Side-chain replacements in a minibinder against methylglyoxal synthase

The starting design was a 64-residue helical minibinder that laid its second and third helices against methylglyoxal synthase, covering a helical surface and an adjoining loop.

Target sequence: MRIALIAHDETKPDLVEFARERRDLLKRVDLVATGSTGDRVAEATGLAVERVNSGPDGGDLMIGAAVADGTCDAVVFLRDPKTAQPHEPDITALSRICDVRNVPLATNRATADLVATGIAARADGDGNERHEHREDPGGGSDR

Starting design: SLLERRDRIIKEMGMPERMEEAFRKIYRLMYENGSSEEALEELFQFAMSQLKIYKEHKEKERNQ

In silico complex, binder last:
Amino acid sequence: MRIALIAHDETKPDLVEFARERRDLLKRVDLVATGSTGDRVAEATGLAVERVNSGPDGGDLMIGAAVADGTCDAVVFLRDPKTAQPHEPDITALSRICDVRNVPLATNRATADLVATGIAARADGDGNERHEHREDPGGGSDR
Amino acid sequence: SLLERRDRIIKEMGMPERMEEAFRKIYRLMYENGSSEEALEELFQFAMSQLKIYKEHKEKERNQ
């Protein structure tokens, strides 16, 4: 199971706090983020986070492509609802991509908590791919 | 077609190969799933916003 983590500069602290508070859930899944977001999350939590390009190098577009390829199982994209940002094309586009792929998109903390809980449970659950049966540690036994 | 025209414009504006590849994957998915022209235009605007940020970032590096 793989979760994408996205935040713009103003919401990066909120995303880091989410990752810190849900570290025990997020340890059970693969994480992908843009370079700067991934760096901040990894520094604050010790979680392993795969990075795509940084935000200025098209990182958000690359997260969108990962969802489009079917390689992300959920997206957490925390937004500040109290500020109108004129560059909302990324959230509008990402929402449509997630809808087409039927991928959960969490845009606030409460939804992110539910999504992380559900994805972590699926990673640990009926797959039976944990330490009892694993031949490799990556969980990629089906890959 | 609309996809071919927009794809050509992105190439002519100098989008990096990795960003172009990412956009093509997204656009193909959305087009093949019957997205409206409005939805495809929103996706194009997303790609253009990313390209604008990229060009601004590279311009800052050149001003060093």

On binder helix 2, M19, A22, I26, L29 and M30 followed a largely nonpolar strip running from target L61 and M62 to I97 and V100. On helix 3, F46 sat between target L61 and A93. Salt bridges joined binder K25, E42 and K58 to target D69, R96 and D57, respectively. Below, residues belong to the binder unless marked as the target's.

All structures and outcomes were computed predictions, and none was measured. Each round was compared with the working design, meaning the best sequence up to that point.

Round 1 tried F46→L, which seemed neutral for predicted binding. The phenylalanine had touched target D60, L61, P89, D90 and A93. Leucine gave up target D60 and A93, and R18 lost its hydrogen bond to target N53. The smaller hydrophobic side chain apparently sufficed in this setting, but it offered no advantage, and F46 stayed.

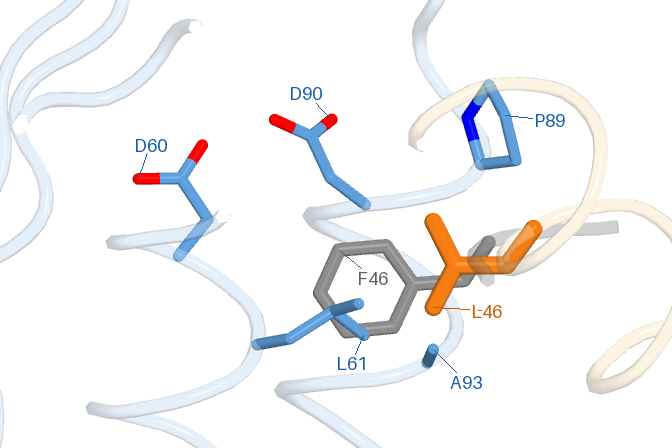
F46→L beside target L61, P89, D90 and A93, with the old side chain gray, the new one orange and target residues blue. These views use one predicted model apiece and draw its polar contacts as dashes; some don't hold up in repeat predictions, and the text doesn't count them.

As a result of Q50→Y in round 2, predicted affinity fell. Q50, on helix 3, had only skimmed the target stretch from G55 to L61. Tyrosine pressed against target D60 and L61, while F46 lost contact with target D60. The new ring may have competed with its neighbor for space.

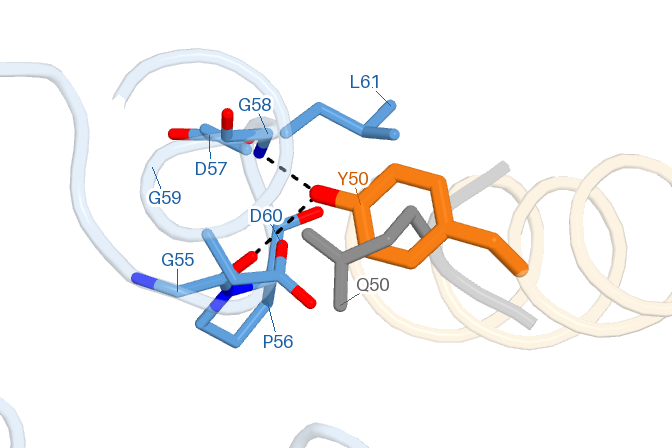
Q50→Y beside the target stretch from G55 to L61.

In round 3, Q50→K was classed as preserving predicted affinity. Lysine reached beyond glutamine's glancing contacts to form salt bridges with target D60 and D90. Pairing charges means stripping water from them, a cost that may have cancelled the attraction. Q50 was retained.

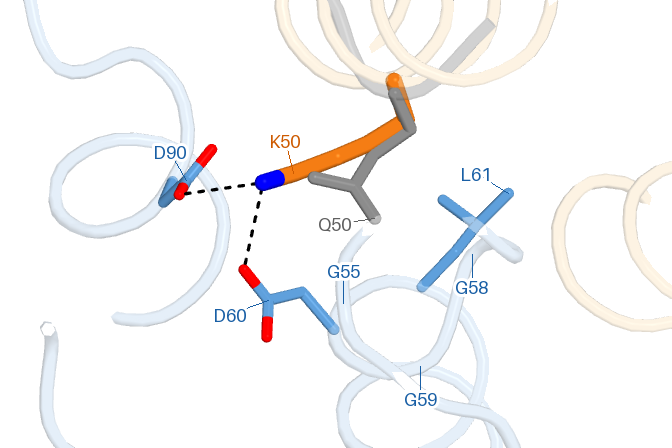
Q50→K with target D60, L61 and D90.

Round 4 assessed L29→M, and the variant was predicted to bind more strongly than the working design. Both side chains reached from helix 2 to target A68, V100 and R101. Elsewhere, M19 lost target L61, and M30 lost target I97 and V100. Flexible, unbranched methionine may have fitted more comfortably, but the contacts did not explain the gain. M29 was carried forward.

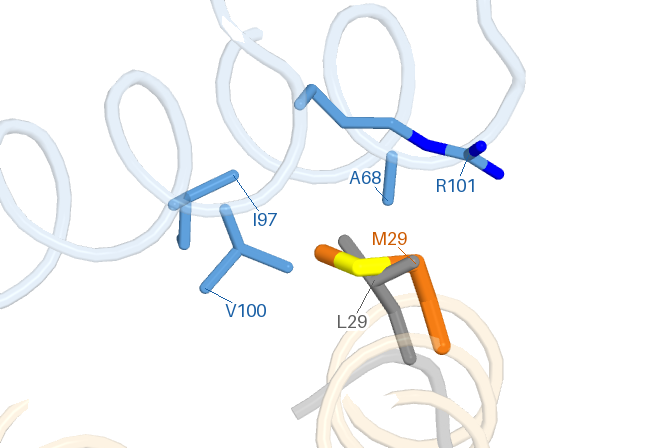
L29→M with target A68, I97, V100 and R101.

According to the model, A39→W in round 5 probably left recognition of the target intact. Like alanine, the tryptophan on helix 3 rested against target R96. M19 and F23 picked up target L61, and M29 picked up target I97, without evident benefit. The position seemed to have room for bulk but no need of it, and A39 stayed.

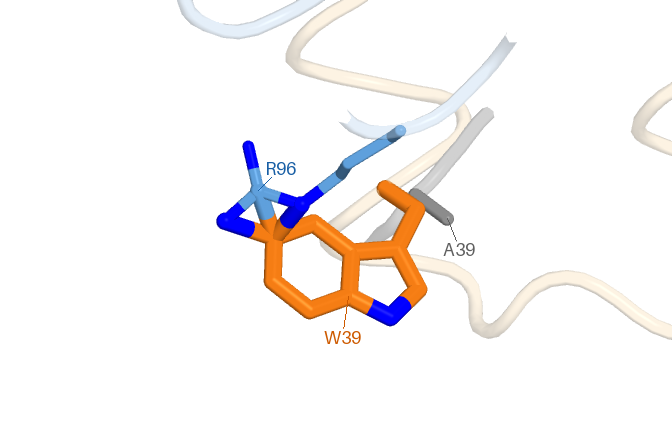
A39→W beside target R96.

Round 6 returned to F46→L, now alongside M29, and it seemed to hurt predicted binding. Leucine held target L61, D90 and A93 but lost D60 and P89, and new contacts from M19, M29 and Q50 did not compensate. F46 was kept. Set beside round 1, this suggested that tolerance for a smaller side chain depended on the rest of the interface.

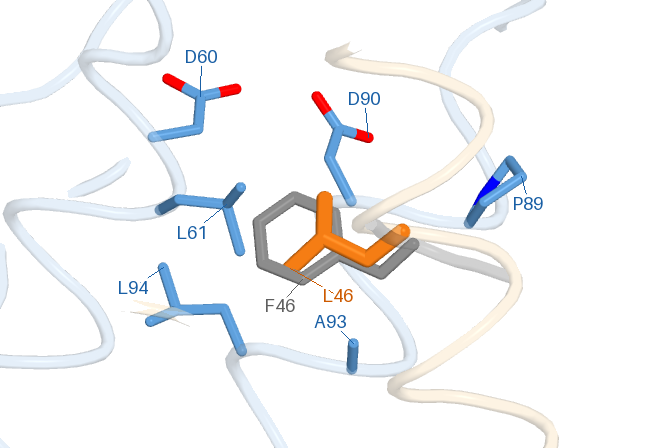
F46→L with target D60, L61, P89, D90, A93 and L94.

With E42→L + Q45→F in round 7, much predicted affinity was lost. On helix 3, E42 had touched target T92 and formed a salt bridge with target R96, while Q45 had grazed target P89. The variant could not be placed reliably, so its contacts were unknown. Exchanging two polar side chains for greasy ones may have disrupted this edge, but neither could be blamed alone.

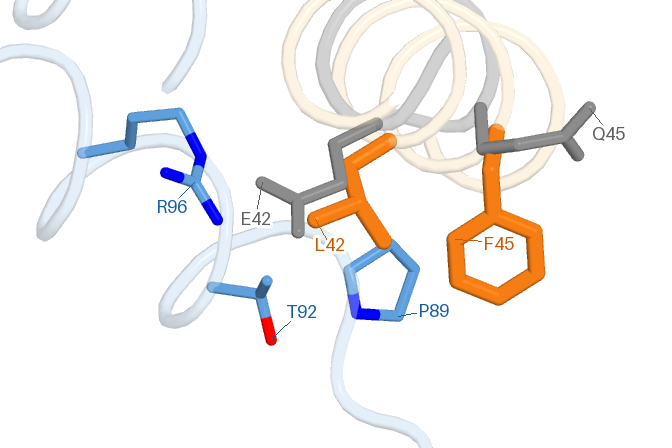
E42→L + Q45→F, laid onto the earlier design's pose, with target P89, T92 and R96.

In round 8, A22→V was classed as lowering predicted affinity. Alanine had nestled against target L61 and M62. Valine also reached target A65, which K25 then ceased to touch. A side chain branched so near the backbone may have crowded the close approach of helix 2, and valine also favors helices less than alanine does.

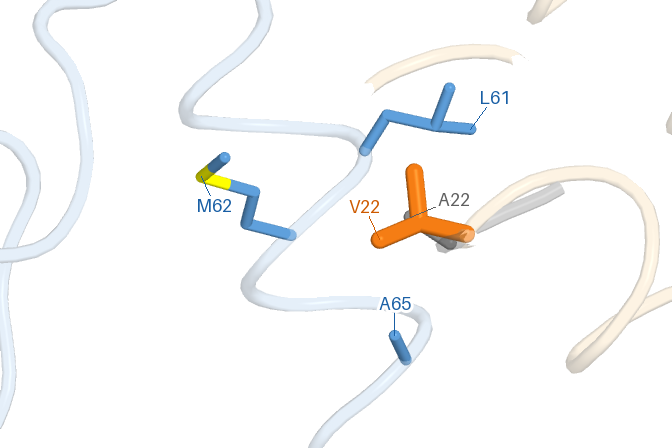
A22→V with target L61, M62 and A65.

Round 9 assessed I26→A, and modelled binding was weaker than that of the working design. Isoleucine had spanned target G64, A65, A68 and I97, whereas alanine only brushed the last two. Small target residues leave room for a binder side chain to fill, and a lone methyl group probably left that space underfilled.

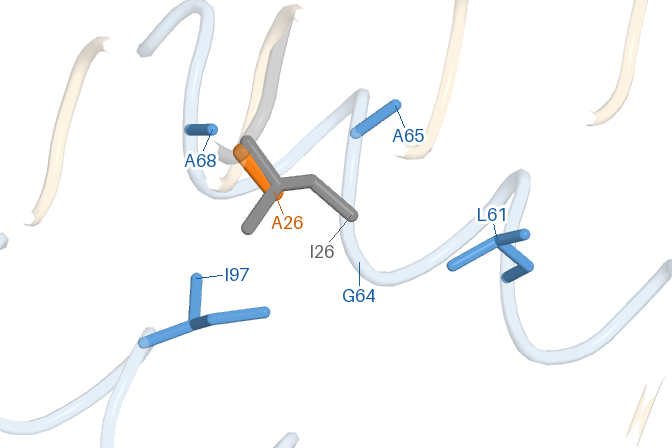
I26→A with target G64, A65, A68 and I97.

Per the model, I26→F in round 10 probably impaired recognition severely. The ring retained target G64 and I97 and reached A93, but left target A65 and A68, while M29 lost target V100. Together with the alanine result, this suggested a site that needed a particular size and shape as well as hydrophobicity. I26 remained.

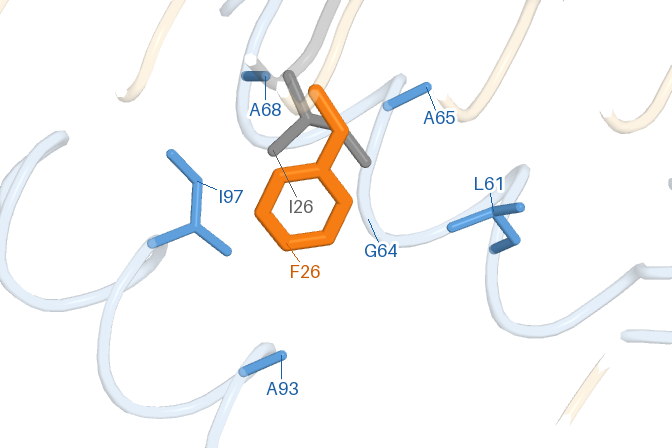
I26→F with target G64, A65, A68, A93 and I97.

Round 11 tried E42→W, which appeared to leave predicted binding about the same. Tryptophan gave up the salt bridge but still lay against target T92 and R96, and added target H87. Its broad ring may have substituted for the charge pair. E42 stayed, although loss of its salt bridge now looked insufficient to explain round 7.

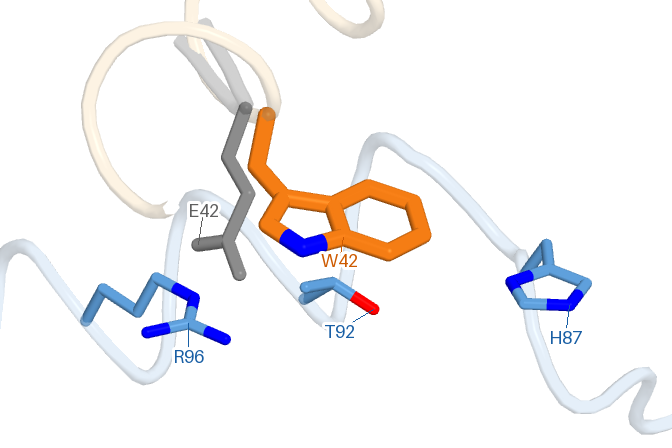
E42→W with target H87, T92 and R96.

As a result of R18→D in round 12, predicted affinity rose. In the working design, this helix 2 arginine touched only target M62. Aspartate kept that contact and made a hydrogen bond to target N53, while K58 regained its salt bridge with target D57. A short hydrogen-bond acceptor may have suited the asparagine amide better than long, mobile arginine did. D18 joined M29 in the working design.

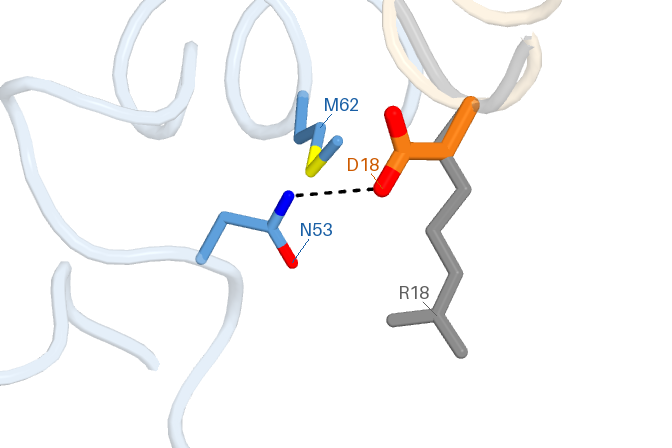
R18→D with target N53 and M62.

In round 13, Q50→R was rated as preserving predicted affinity. Where glutamine had made only light contact, arginine formed a hydrogen bond to the backbone of target G55, paired with target D60 and leaned on target L61. As with lysine, the cost of dehydrating and ordering a long charged side chain may have offset these interactions. It was not adopted.

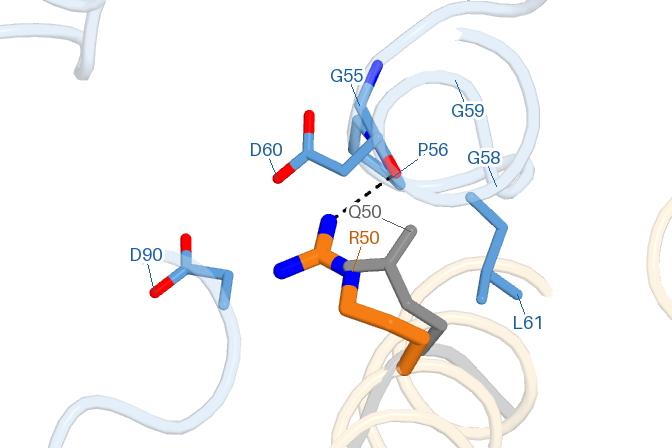
Q50→R with target G55, D60, L61 and D90.

Round 14 assessed A22→W + Q50→N, a variant expected to bind less strongly than the working design. Tryptophan added target G58 and A65 to alanine's contacts, while asparagine remained only loosely engaged. D18 lost both its hydrogen bond to target N53 and its contact with target M62. Crowding at position 22 would agree with round 8, although the two replacements were not separated.

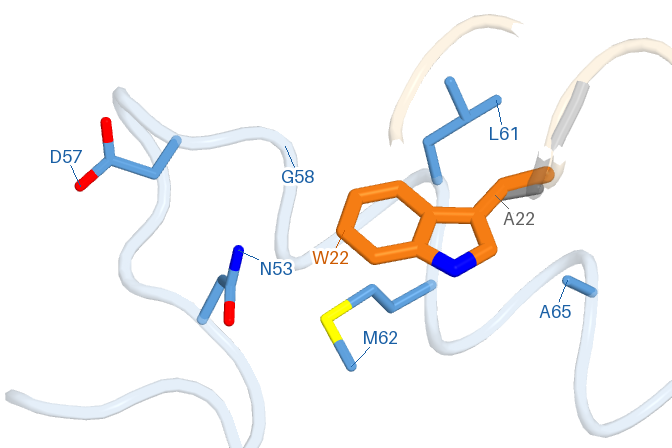
A22→W with target N53, G58, L61, M62 and A65.

By the model's estimate, I10→L + L43→I in round 15 probably enhanced recognition of the target. Position 10, on helix 1, had no consistent target contact before or after. On helix 3, L43 had scarcely reached target A93, whereas isoleucine settled against target A93 and I97. M30 also recovered target I97 and V100. Tighter nonpolar packing was a plausible cause, but an effect of L10 within the binder could not be excluded. Both were carried forward.

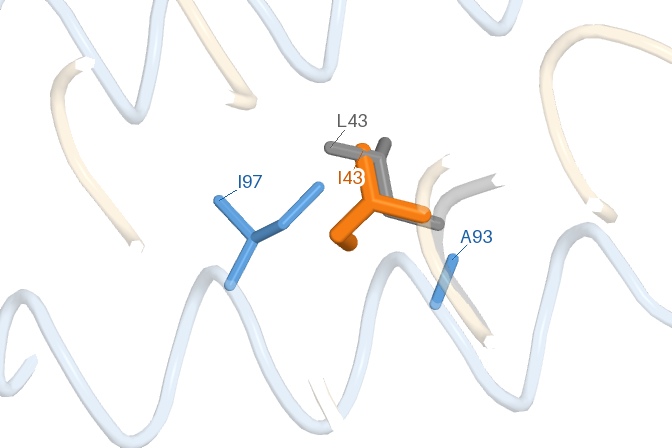
L43→I with target A93 and I97.

Round 16 tried M19→K + Q50→V, which seemed to hurt predicted binding badly. Lysine kept methionine's contacts with target D57, G58 and L61, adding a salt bridge and a backbone hydrogen bond to that aspartate. Valine touched target L61 but lacked the hydrogen bond that Q50 by now made to its backbone. Either that loss or a charge beside the target's leucine could have been costly.

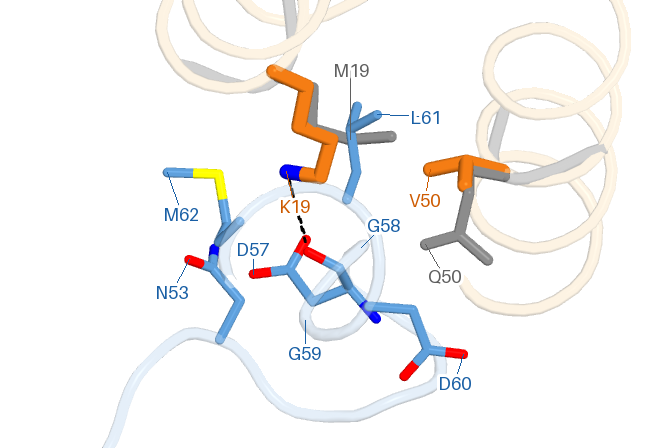
M19→K + Q50→V with target D57, G58, D60 and L61.

Following A47→V in round 17, predicted affinity declined. Both side chains, on helix 3, made only marginal contact with target L61, but I26 lost its hold on that leucine. The extra bulk may have acted indirectly, by shifting how the binder's helices sat together. A47 stayed.

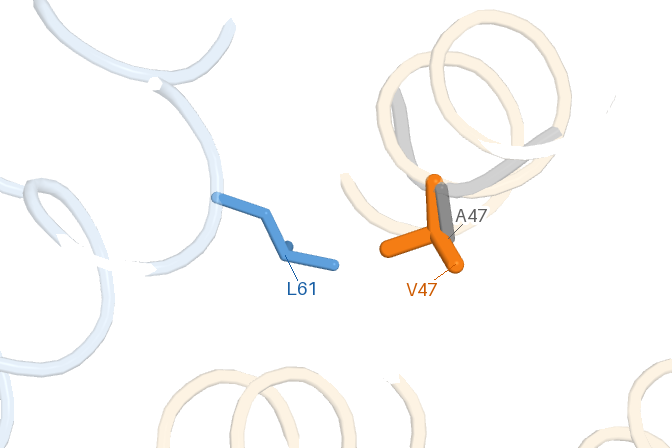
A47→V beside target L61.

In round 18, Y54→W was classed as leaving predicted affinity about level. The tyrosine on helix 3 had hovered near target P56 and D57, and tryptophan made firmer contact with the aspartate. More aromatic surface against a charged loop residue apparently offered little, and Y54 was retained.

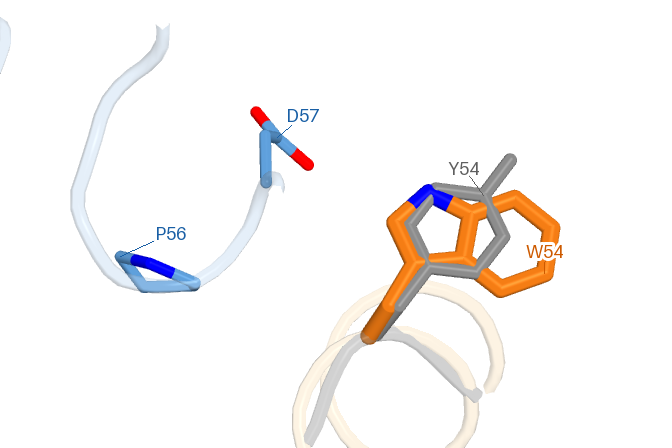
Y54→W with target P56 and D57.

The best design overall was the one from round 15, carrying I10→L + R18→D + L29→M + L43→I. It ranked far above the start in predicted binding, and its interface was modelled with confidence.

Final design: SLLERRDRILKEMGMPEDMEEAFRKIYRMMYENGSSEEALEEIFQFAMSQLKIYKEHKEKERNQ

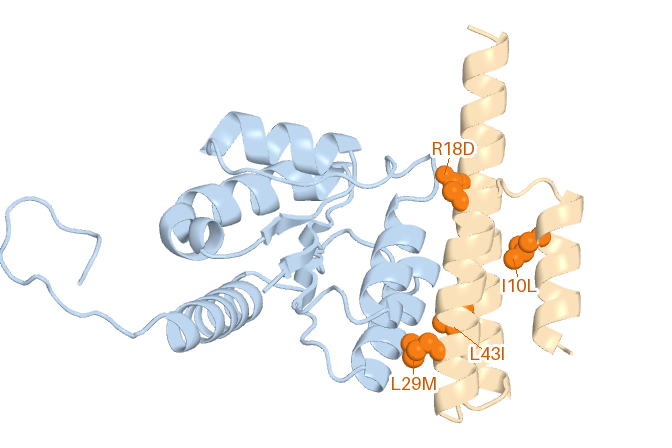
The final complex, with the target pale blue, the binder pale orange and the side chains that differ from the start as orange spheres.

Taken together, the predictions favored a closely fitted nonpolar face over target L61, M62, A65, A93, I97 and V100. Its center called for isoleucine at binder position 26 and small alanines at 22 and 47, with phenylalanine more dependable than leucine at 46. Methionine was preferred at 29, and isoleucine at 43 when paired with leucine at 10. M19 and M30 completed this face.

Around it, the favored design placed polar groups beside specific partners: D18 with target N53, Q50 with the backbone of target L61, K25 with target D69, and E42 with target R96, although K25 was never varied. Extra salt bridges from position 50 and tryptophans at 39, 42 or 54 brought no predicted gain. The changes to avoid were alanine or phenylalanine at 26, added bulk at 22 or 47, tyrosine at 50, and the pairs E42→L + Q45→F and M19→K + Q50→V.